Interviewer: What surface does this antibody Fv cover?

Designer: The target is a bacterial ketosteroid isomerase-related protein, and the Fv covers a helix, a protruding loop and a largely hydrophobic patch of strands. All structures and binding effects here are computed, and none is measured.

Interviewer: The target sequence is: MKSAAQEILESANAEMAAGNPEGFLAYCTDDIRWEMVGDTLLVGKAAVLAWAKRTYAVAPPQFTADLWIVEHDWLAVHGEITVQDPERGPVHSKYCDLWRIRDGKLAELRAFAIEVA

The starting heavy chain (HC) and light chain (LC), each numbered sequentially, are: VH: QVQLVQSGAEVKKPGSSVKVSCKASGGSLSGRRVSWVRQAPGQGLEWMGWIFVDSGRKNYAQKFQGRVIITADESSNTAYMELNSLKSEDTAVYYCAKNRNSKRRIYGPGSSNELDIWGQGTMVTVSS VL: DIVLTQTPLSLPVSLGDQASISCRSSQSLDELELLVDRHWYLQKPGQSPKLLIYKTSNRASGVPDRFSGSGSGTDFTLKISRVEAEDLGVYFCSQVDVLLKETFGAGTKLELK

The predicted pose of the binder on its target:
């Protein structure tokens, strides 16, 4: 049986995959912290929305989730993601996302992504 | 320091084509976007399009769709701009320029898109 | 298509003056602040354009601190606190959208009175 945290994130991710970053952000806290580890930290829904619209301007991301680990208010998700880049075309990565839930909403992301062939 | 050196001035007749080269030295065009911008005499800057050297992907301003061909040869570190069906209105200085920080990260800070290095310009005169 | 309107088109100054150049985008307010990048270039007589300010307010390498950039709504502004002779030339604003298409303003000629 899936945890409530997993169901929240799956529902949010379905919105992003459908090209609806606003719908994703409805599952987030207003002060959402979105860290792309080693690169930058975005704080708040407006910053994340702008980043998502910029990053996914060509097409929504295509991604899978093949491993879920849930511990208290944290969850870790491993999978693969493909992003259509205006300069490079399809870019394939493996990712591991650490999410924290607060009051039934997504409050923090620590994203690790490594581009693969 | 990267430098962009363009081919020399050209005089062309209406209806003909011109191909301007842009060779990089002191660094590679790998991982870079090369943009072409023109400037008619006494006028402002007009973006024509770009090529991303690694993939060969291109984006052209709508005004030049069907007339412009931008290419790159990574092995010679050279980008090219060809403009066909020339008219007197195409008389201009043609610049190549490159962006800074074309990183391949998906989630990193947005790649820089400012044009930090410009070629010296190539005057193309179209007259009968 | 997006249009960038620069004002003024000609800016006569005396050396030591403050100068301010504005650039207005035809894009709506909700699209501008976070979705596009905005830059300033200087073209001195007989030279290629050179990058001056990138991403609204960042000075390019070697650009003196008398140059500053800011943005508010559909407008972004370049200011020079004390004009020097080497600052004379034509200033162009630009905007780069999320598909990496670029638009330039018509230019502002900074010239001596």
């Amino acid at each position: 049986m899936k945890s409530a945290a997993q169901e929240i994130l799956e529902s949010a991710n379905a919105e992003m995959a459908a090209g609806n970053p606003e719908g994703f952000l409805a599952y987030c806290t207003d002060d959402i912290r979105w860290e792309m580890v080693g690169d930058t930290l975005l704080v708040g829904k407006a910053a994340v929305l702008a980043w998502a619209k910029r990053t996914y301007a060509v097409a929504p991301p295509q991604f899978t989730a093949d491993l879920w680990i849930v511990e208290h208010d944290w969850l870790a998700v491993h999978g693969e993601i493909t992003v259509q880049d205006p300069e490079r075309g399809p870019v394939h990565s493996k990712y591991c996302d650490l999410w924290r839930i607060r009051d039934g909403k997504l409050a923090e992301l620590r994203a690790f992504a490594i581009e693969v062939a | 320091q990267v430098q962009l050196v363009q081919s020399g001035a050209e005089v062309k007749k209406p209806g003909s084509s011109v191909k301007v080269s842009c060779k990089a030295s002191g660094g590679s065009l790998s991982g870079r976007r090369v943009s072409w911008v023109r400037q008619a005499p006494g006028q402002g800057l007009e973006w024509m399009g770009w090529i991303f050297v690694d993939s060969g992907r291109k984006n052209y301003a709508q005004k030049f769709q069907g007339r412009v061909i931008i290419t790159a040869d990574e092995s010679s570190n050279t980008a090219y701009m060809e403009l066909n069906s020339l008219k007197s209105e195409d008389t201009a200085v043609y610049y190549c320029a490159k962006n800074r920080n074309s990183k391949r990260r998906i989630y990193g800070p947005g790649s820089s898109n400012e044009l930090d290095i410009w070629g010296q310009g190539t005057m193309v005169t179209v007259s009968s | 298509d997006i249009v960038l309107t620069q004002t003024p088109l000609s800016l006569p100054v005396s050396l030591g003056d403050q100068a301010s150049i504005s650039c207005r985008s035809s894009q709506s307010l909700d699209e501008l602040e976070l979705l596009v990048d905005r830059h300033w270039y200087l073209q001195k007589p007989g030279q290629s354009p050179k990058l001056l300010i990138y991403k609204t307010s960042n000075r390019a390498s070697g650009v003196p601190d008398r140059f500053s950039g800011s943005g508010s709504g559909t407008d972004f502004t370049l200011k020079i606190s004390r004009v020097e002779a080497e600052d004379l030339g034509v200033y162009f604003c630009s905007q780069v959208d999320v598909l990496l298409k670029e638009t330039f303003g018509a230019g502002t000629k900074l010239e001596l009175k």

What touches what?

Designer: Residues marked HC or LC are the binder's, and the rest are the target's. HC CDR1 and CDR2 gather around loop residue Glu87, HC CDR3 reaches Asp39 and the strands, and the LC lies along the helix near Arg54.

Interviewer: Should HC G108W, in CDR3, be considered a gain-of-binding variant?

Designer: No, the predicted effect is about neutral. Glycine makes no steady contact, while tryptophan rests against Met36 and Trp51. The added contact brings no clear benefit, so the starting design remains the incumbent, the best so far.

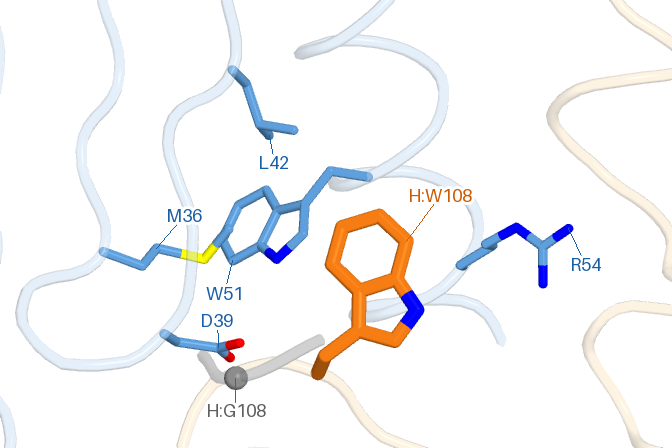
HC G108W near Met36 and Trp51, with the old side chain gray, the new one orange and target residues blue. Dashes in these pictures mark polar contacts in a single prediction; only those that persist from model to model count as bonds in the text.

Interviewer: Does HC Y107F, next door, hurt binding?

Designer: No, it is predicted to help, and this design becomes the incumbent. Tyrosine touches Met36, Trp51, Ile81 and Ala113. Phenylalanine leaves Trp51, keeps the others and adds Thr55, Val83 and Ser93, while HC Ile106 gains a backbone hydrogen bond to Asp39. The ring probably settles into this greasy patch more easily without a hydroxyl to bury.

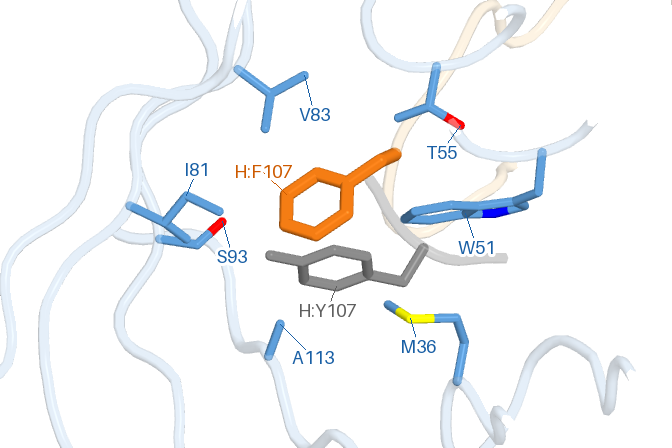
HC Y107F among Met36, Trp51, Ile81, Val83 and Ala113.

Interviewer: Does binding survive HC S102R/N113T, both in CDR3, intact?

Designer: Yes, modelled binding improves, and both substitutions are carried forward. Serine has no steady contact, whereas arginine forms a salt bridge with Glu87 but sits near the like-charged Arg88. HC position 113 makes no steady contact before or after. Because they change together, neither earns the credit alone.

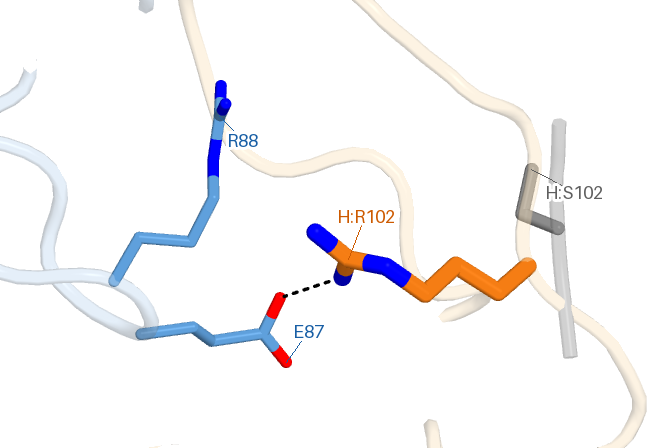
HC S102R beside Glu87 and Arg88.

Interviewer: Does HC F52H, in CDR2, leave affinity intact?

Designer: No, predicted affinity drops, so HC Phe52 stays. Histidine lies against Glu87 as phenylalanine does and adds a hydrogen bond to its backbone, but HC Arg102 loses its salt bridge. A smaller, more polar ring may fit this loop less well.

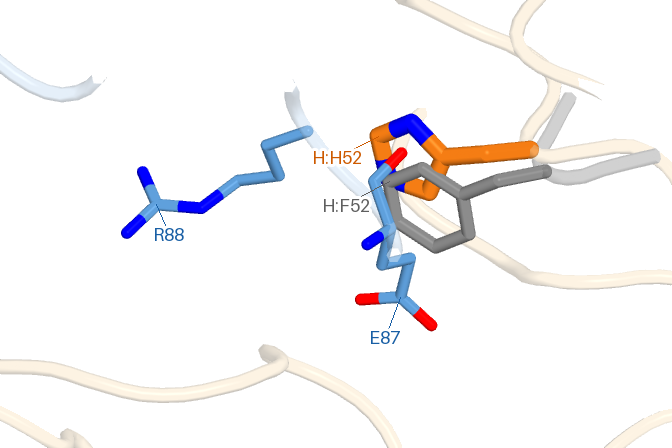
HC F52H beside Glu87 and Arg88.

Interviewer: Is the HC R102T variant predicted to bind more strongly?

Designer: Yes, it appears to, and it becomes the incumbent. Threonine makes no steady contact, so both the Glu87 salt bridge and the close approach to Arg88 disappear. A salt bridge from LC Glu31 to Lys53 goes too. I infer that arginine's repulsion from Arg88 may cost more than its attraction to Glu87 returns.

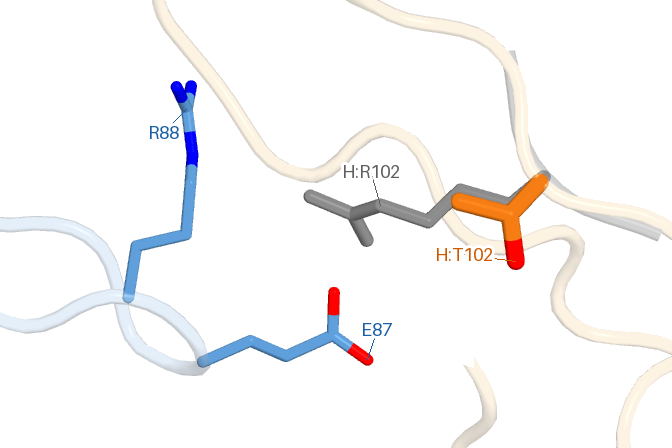
HC R102T near Glu87 and Arg88.

Interviewer: Would you expect a gain of binding from HC F107M/S111R, both in CDR3?

Designer: No, a loss is predicted, and the incumbent stands. Of the ring's partners, methionine keeps only Ile81 and Ala113, and HC Ile106 lets go of Asp39. At HC position 111, serine's hydrogen bond to Glu87 gives way to salt bridges with Asp85 and Glu87. The thinner packing may outweigh those charge pairs, though this design cannot separate them.

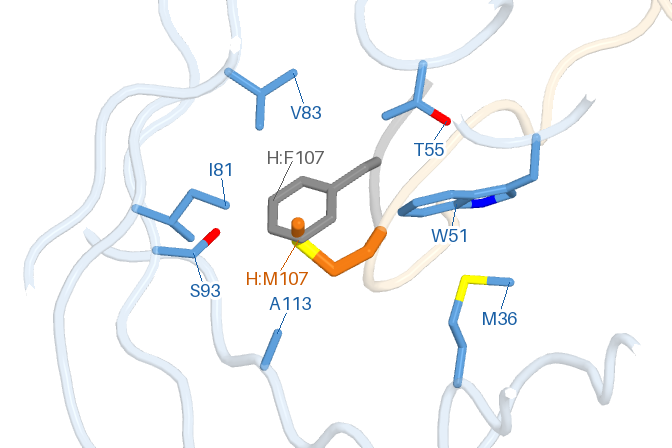
HC F107M among Met36, Ile81, Val83 and Ala113.

Interviewer: Does HC G108Y with LC L99V, one in each CDR3, hurt binding?

Designer: Yes, severely in the prediction, so neither is kept. Tyrosine meets Trp51 and Thr55, but the backbone hydrogen bond that glycine now makes to Arg88 is lost, as are those from HC Arg105 and HC Ile106. The shorter valine only grazes Ala57 and Val58, where leucine sits snugly. Either could be responsible, and tryptophan's earlier tolerance at HC position 108 cautions against simply blaming bulk.

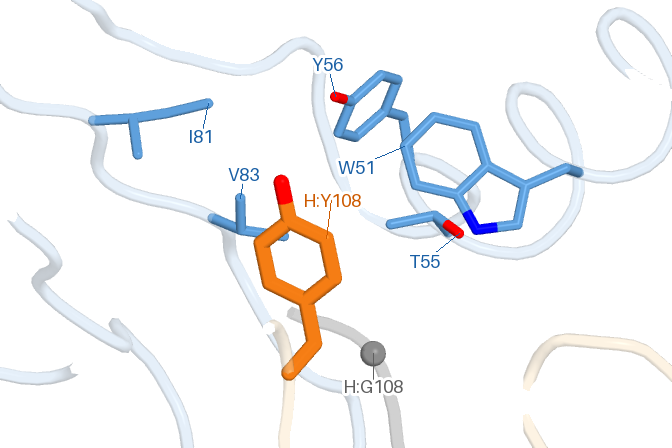
HC G108Y near Trp51 and Thr55, with the old binder laid onto the new pose.

Interviewer: Does binding survive HC W50F/S111R, in CDR2 and CDR3?

Designer: No, computed binding weakens sharply, and the incumbent holds. Tryptophan lies against Glu87, while the smaller phenylalanine finds no steady contact. Arginine again pairs with Asp85 and Glu87, but two backbone hydrogen bonds to Arg88 vanish. Losing the large ring is a plausible cause, though it is not isolated.

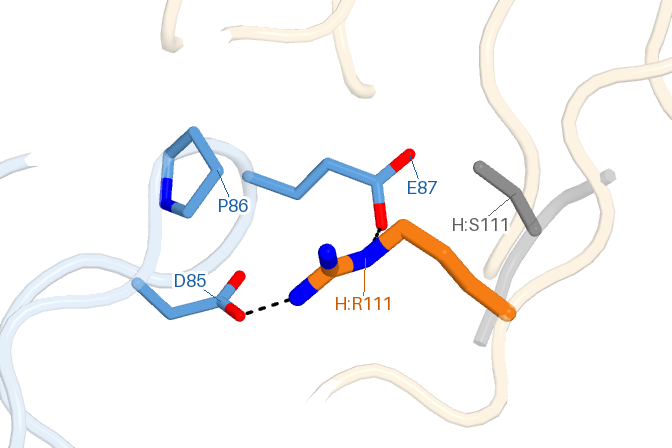
HC S111R beside Asp85, Pro86 and Glu87.

Interviewer: Does HC R105S, in CDR3, leave affinity intact?

Designer: No, modelled affinity falls, so the arginine stays. It lies along Asp39, forms a salt bridge with it and hydrogen-bonds through the backbone to Arg88. Serine merely brushes Asp39, and HC Ile106 loses its hold there too. The long, charged side chain seems to anchor this stretch of CDR3.

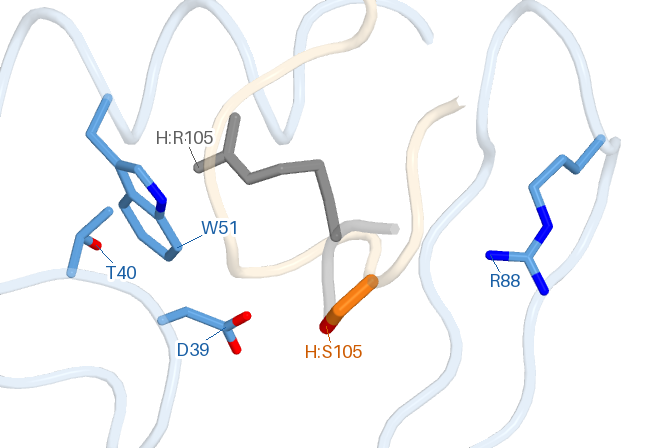
HC R105S near Asp39 and Arg88.

Interviewer: Is HC F52L predicted to bind more strongly?

Designer: No, it appears weaker and is dropped. Leucine keeps phenylalanine's contact with Glu87 and adds Arg88, but HC Ser55 and HC Arg105 lose hydrogen bonds to that loop, while HC Arg57 gains one. Taken with histidine, this suggests that a flat, nonpolar ring best supports the surrounding contacts.

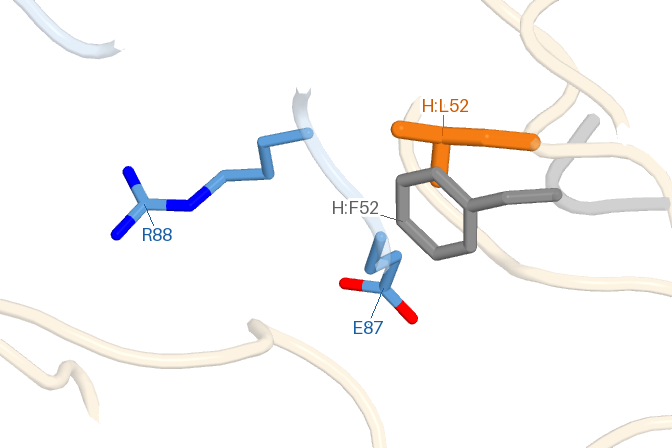
HC F52L beside Glu87 and Arg88.

Interviewer: Should HC I106E with LC L100M, one in each CDR3, count as a gain of binding?

Designer: No, the prediction is far worse, and the incumbent remains. Originally the isoleucine holds Asp39 and the leucine touches Glu87. The new complex cannot be placed reliably, so its contacts explain nothing. Glutamate beside Asp39 could be repulsive, but that is conjecture.

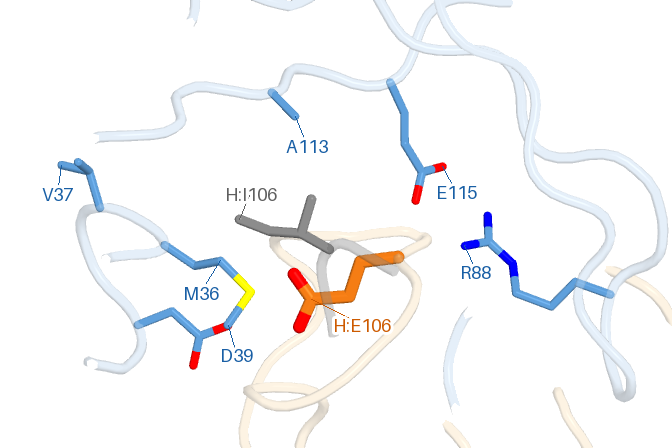
HC I106E near Met36, Asp39 and Arg88.

Interviewer: Does HC F107G with LC L35I, in LC CDR1, hurt binding?

Designer: Yes, the predicted loss is large, and neither is carried forward. Glycine gives up all the ring's packing and makes only a backbone hydrogen bond to Trp51. Isoleucine loses leucine's contact with Lys53. The binder shifts, with HC Ile106 moving from Asp39 toward Val83 and Val91. The missing ring probably matters, although the LC substitution may contribute.

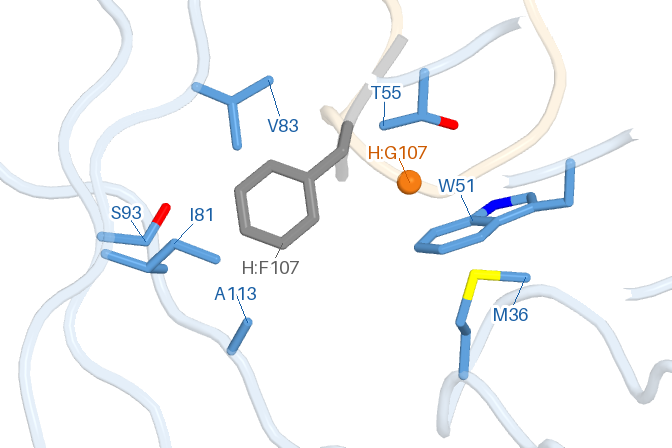
HC F107G among Met36, Trp51, Ile81 and Val83.

Interviewer: Does binding survive HC F107M on its own?

Designer: No, it is predicted to weaken greatly, so phenylalanine stays. Methionine keeps Met36, Ile81 and Val83 and adds Trp51, but loses Val91, Ser93 and Ala113. Two backbone hydrogen bonds to Arg88 also go. A flexible hydrophobic chain seems a poor replacement for a rigid ring. The earlier pairing with HC S111R fares less badly, hinting that the arginine partly compensates there.

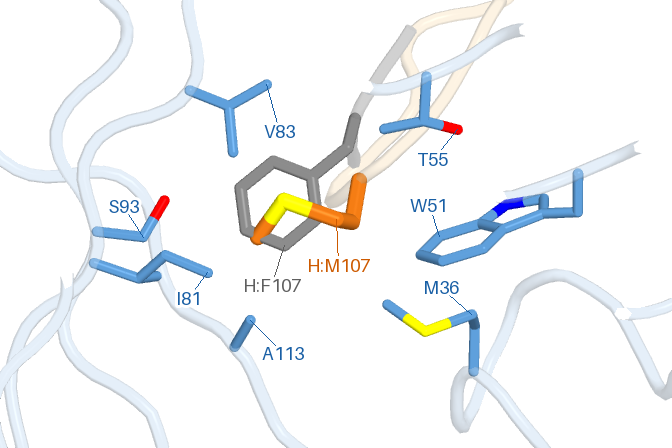
HC F107M among Met36, Trp51, Ile81 and Val83.

Interviewer: Does HC R105N leave affinity intact?

Designer: No, computed affinity declines, and the incumbent is unchanged. Asparagine only skims Asp39, without arginine's salt bridge, and HC Ile106 again leaves Asp39 for Val83. As with serine, polarity apparently cannot replace reach and positive charge.

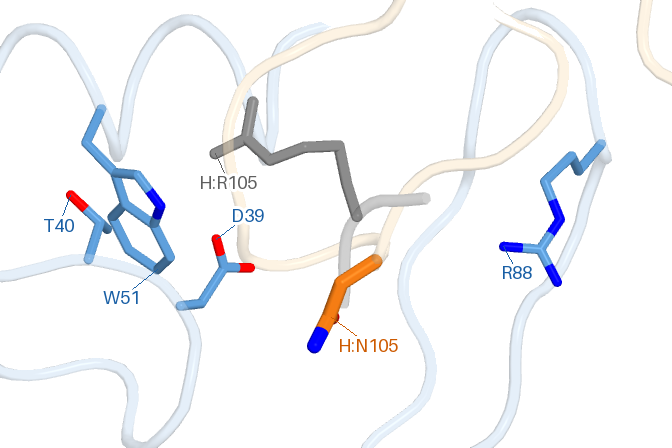
HC R105N near Asp39 and Arg88.

Interviewer: Which design is best overall?

Designer: The one carrying HC S102T/Y107F/N113T, with the LC unchanged. It is predicted to bind far better than the start, with a confidently modelled interface. Its sequence is: VH: QVQLVQSGAEVKKPGSSVKVSCKASGGSLSGRRVSWVRQAPGQGLEWMGWIFVDSGRKNYAQKFQGRVIITADESSNTAYMELNSLKSEDTAVYYCAKNRNTKRRIFGPGSSTELDIWGQGTMVTVSS VL: DIVLTQTPLSLPVSLGDQASISCRSSQSLDELELLVDRHWYLQKPGQSPKLLIYKTSNRASGVPDRFSGSGSGTDFTLKISRVEAEDLGVYFCSQVDVLLKETFGAGTKLELK

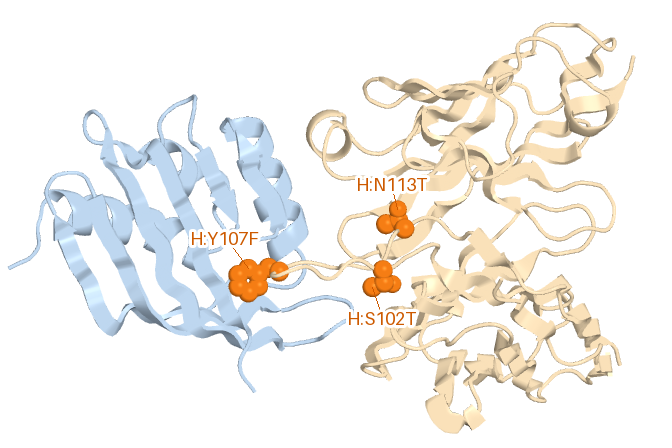
The final complex, with the target pale blue, the binder pale orange and side chains that differ from the start as orange spheres.

Interviewer: What does this target want from a binder?

Designer: The predictions favor phenylalanine at HC position 107 against the hydrophobic strands, arginine at HC position 105 against Asp39, and phenylalanine at HC position 52 against Glu87. At HC position 102, near Arg88, they prefer neutral threonine to arginine.

The best design also keeps HC Arg33, HC Trp50, HC Ser55 and HC Ser111 around Glu87, and backbone hydrogen bonds from HC Ile106 to Asp39 and HC Gly108 to Arg88. LC Asp37 pairs with Arg54, and LC Leu35 and LC Leu99 supply hydrophobic contact around the helix. These positions have less direct support, being unchanged, changed only in pairs or, for the glycine, replaced alone without clear effect.

The predictions argue against giving up the phenyl rings, shortening the arginine at Asp39, or adding contacts at the expense of CDR3's backbone hydrogen bonds.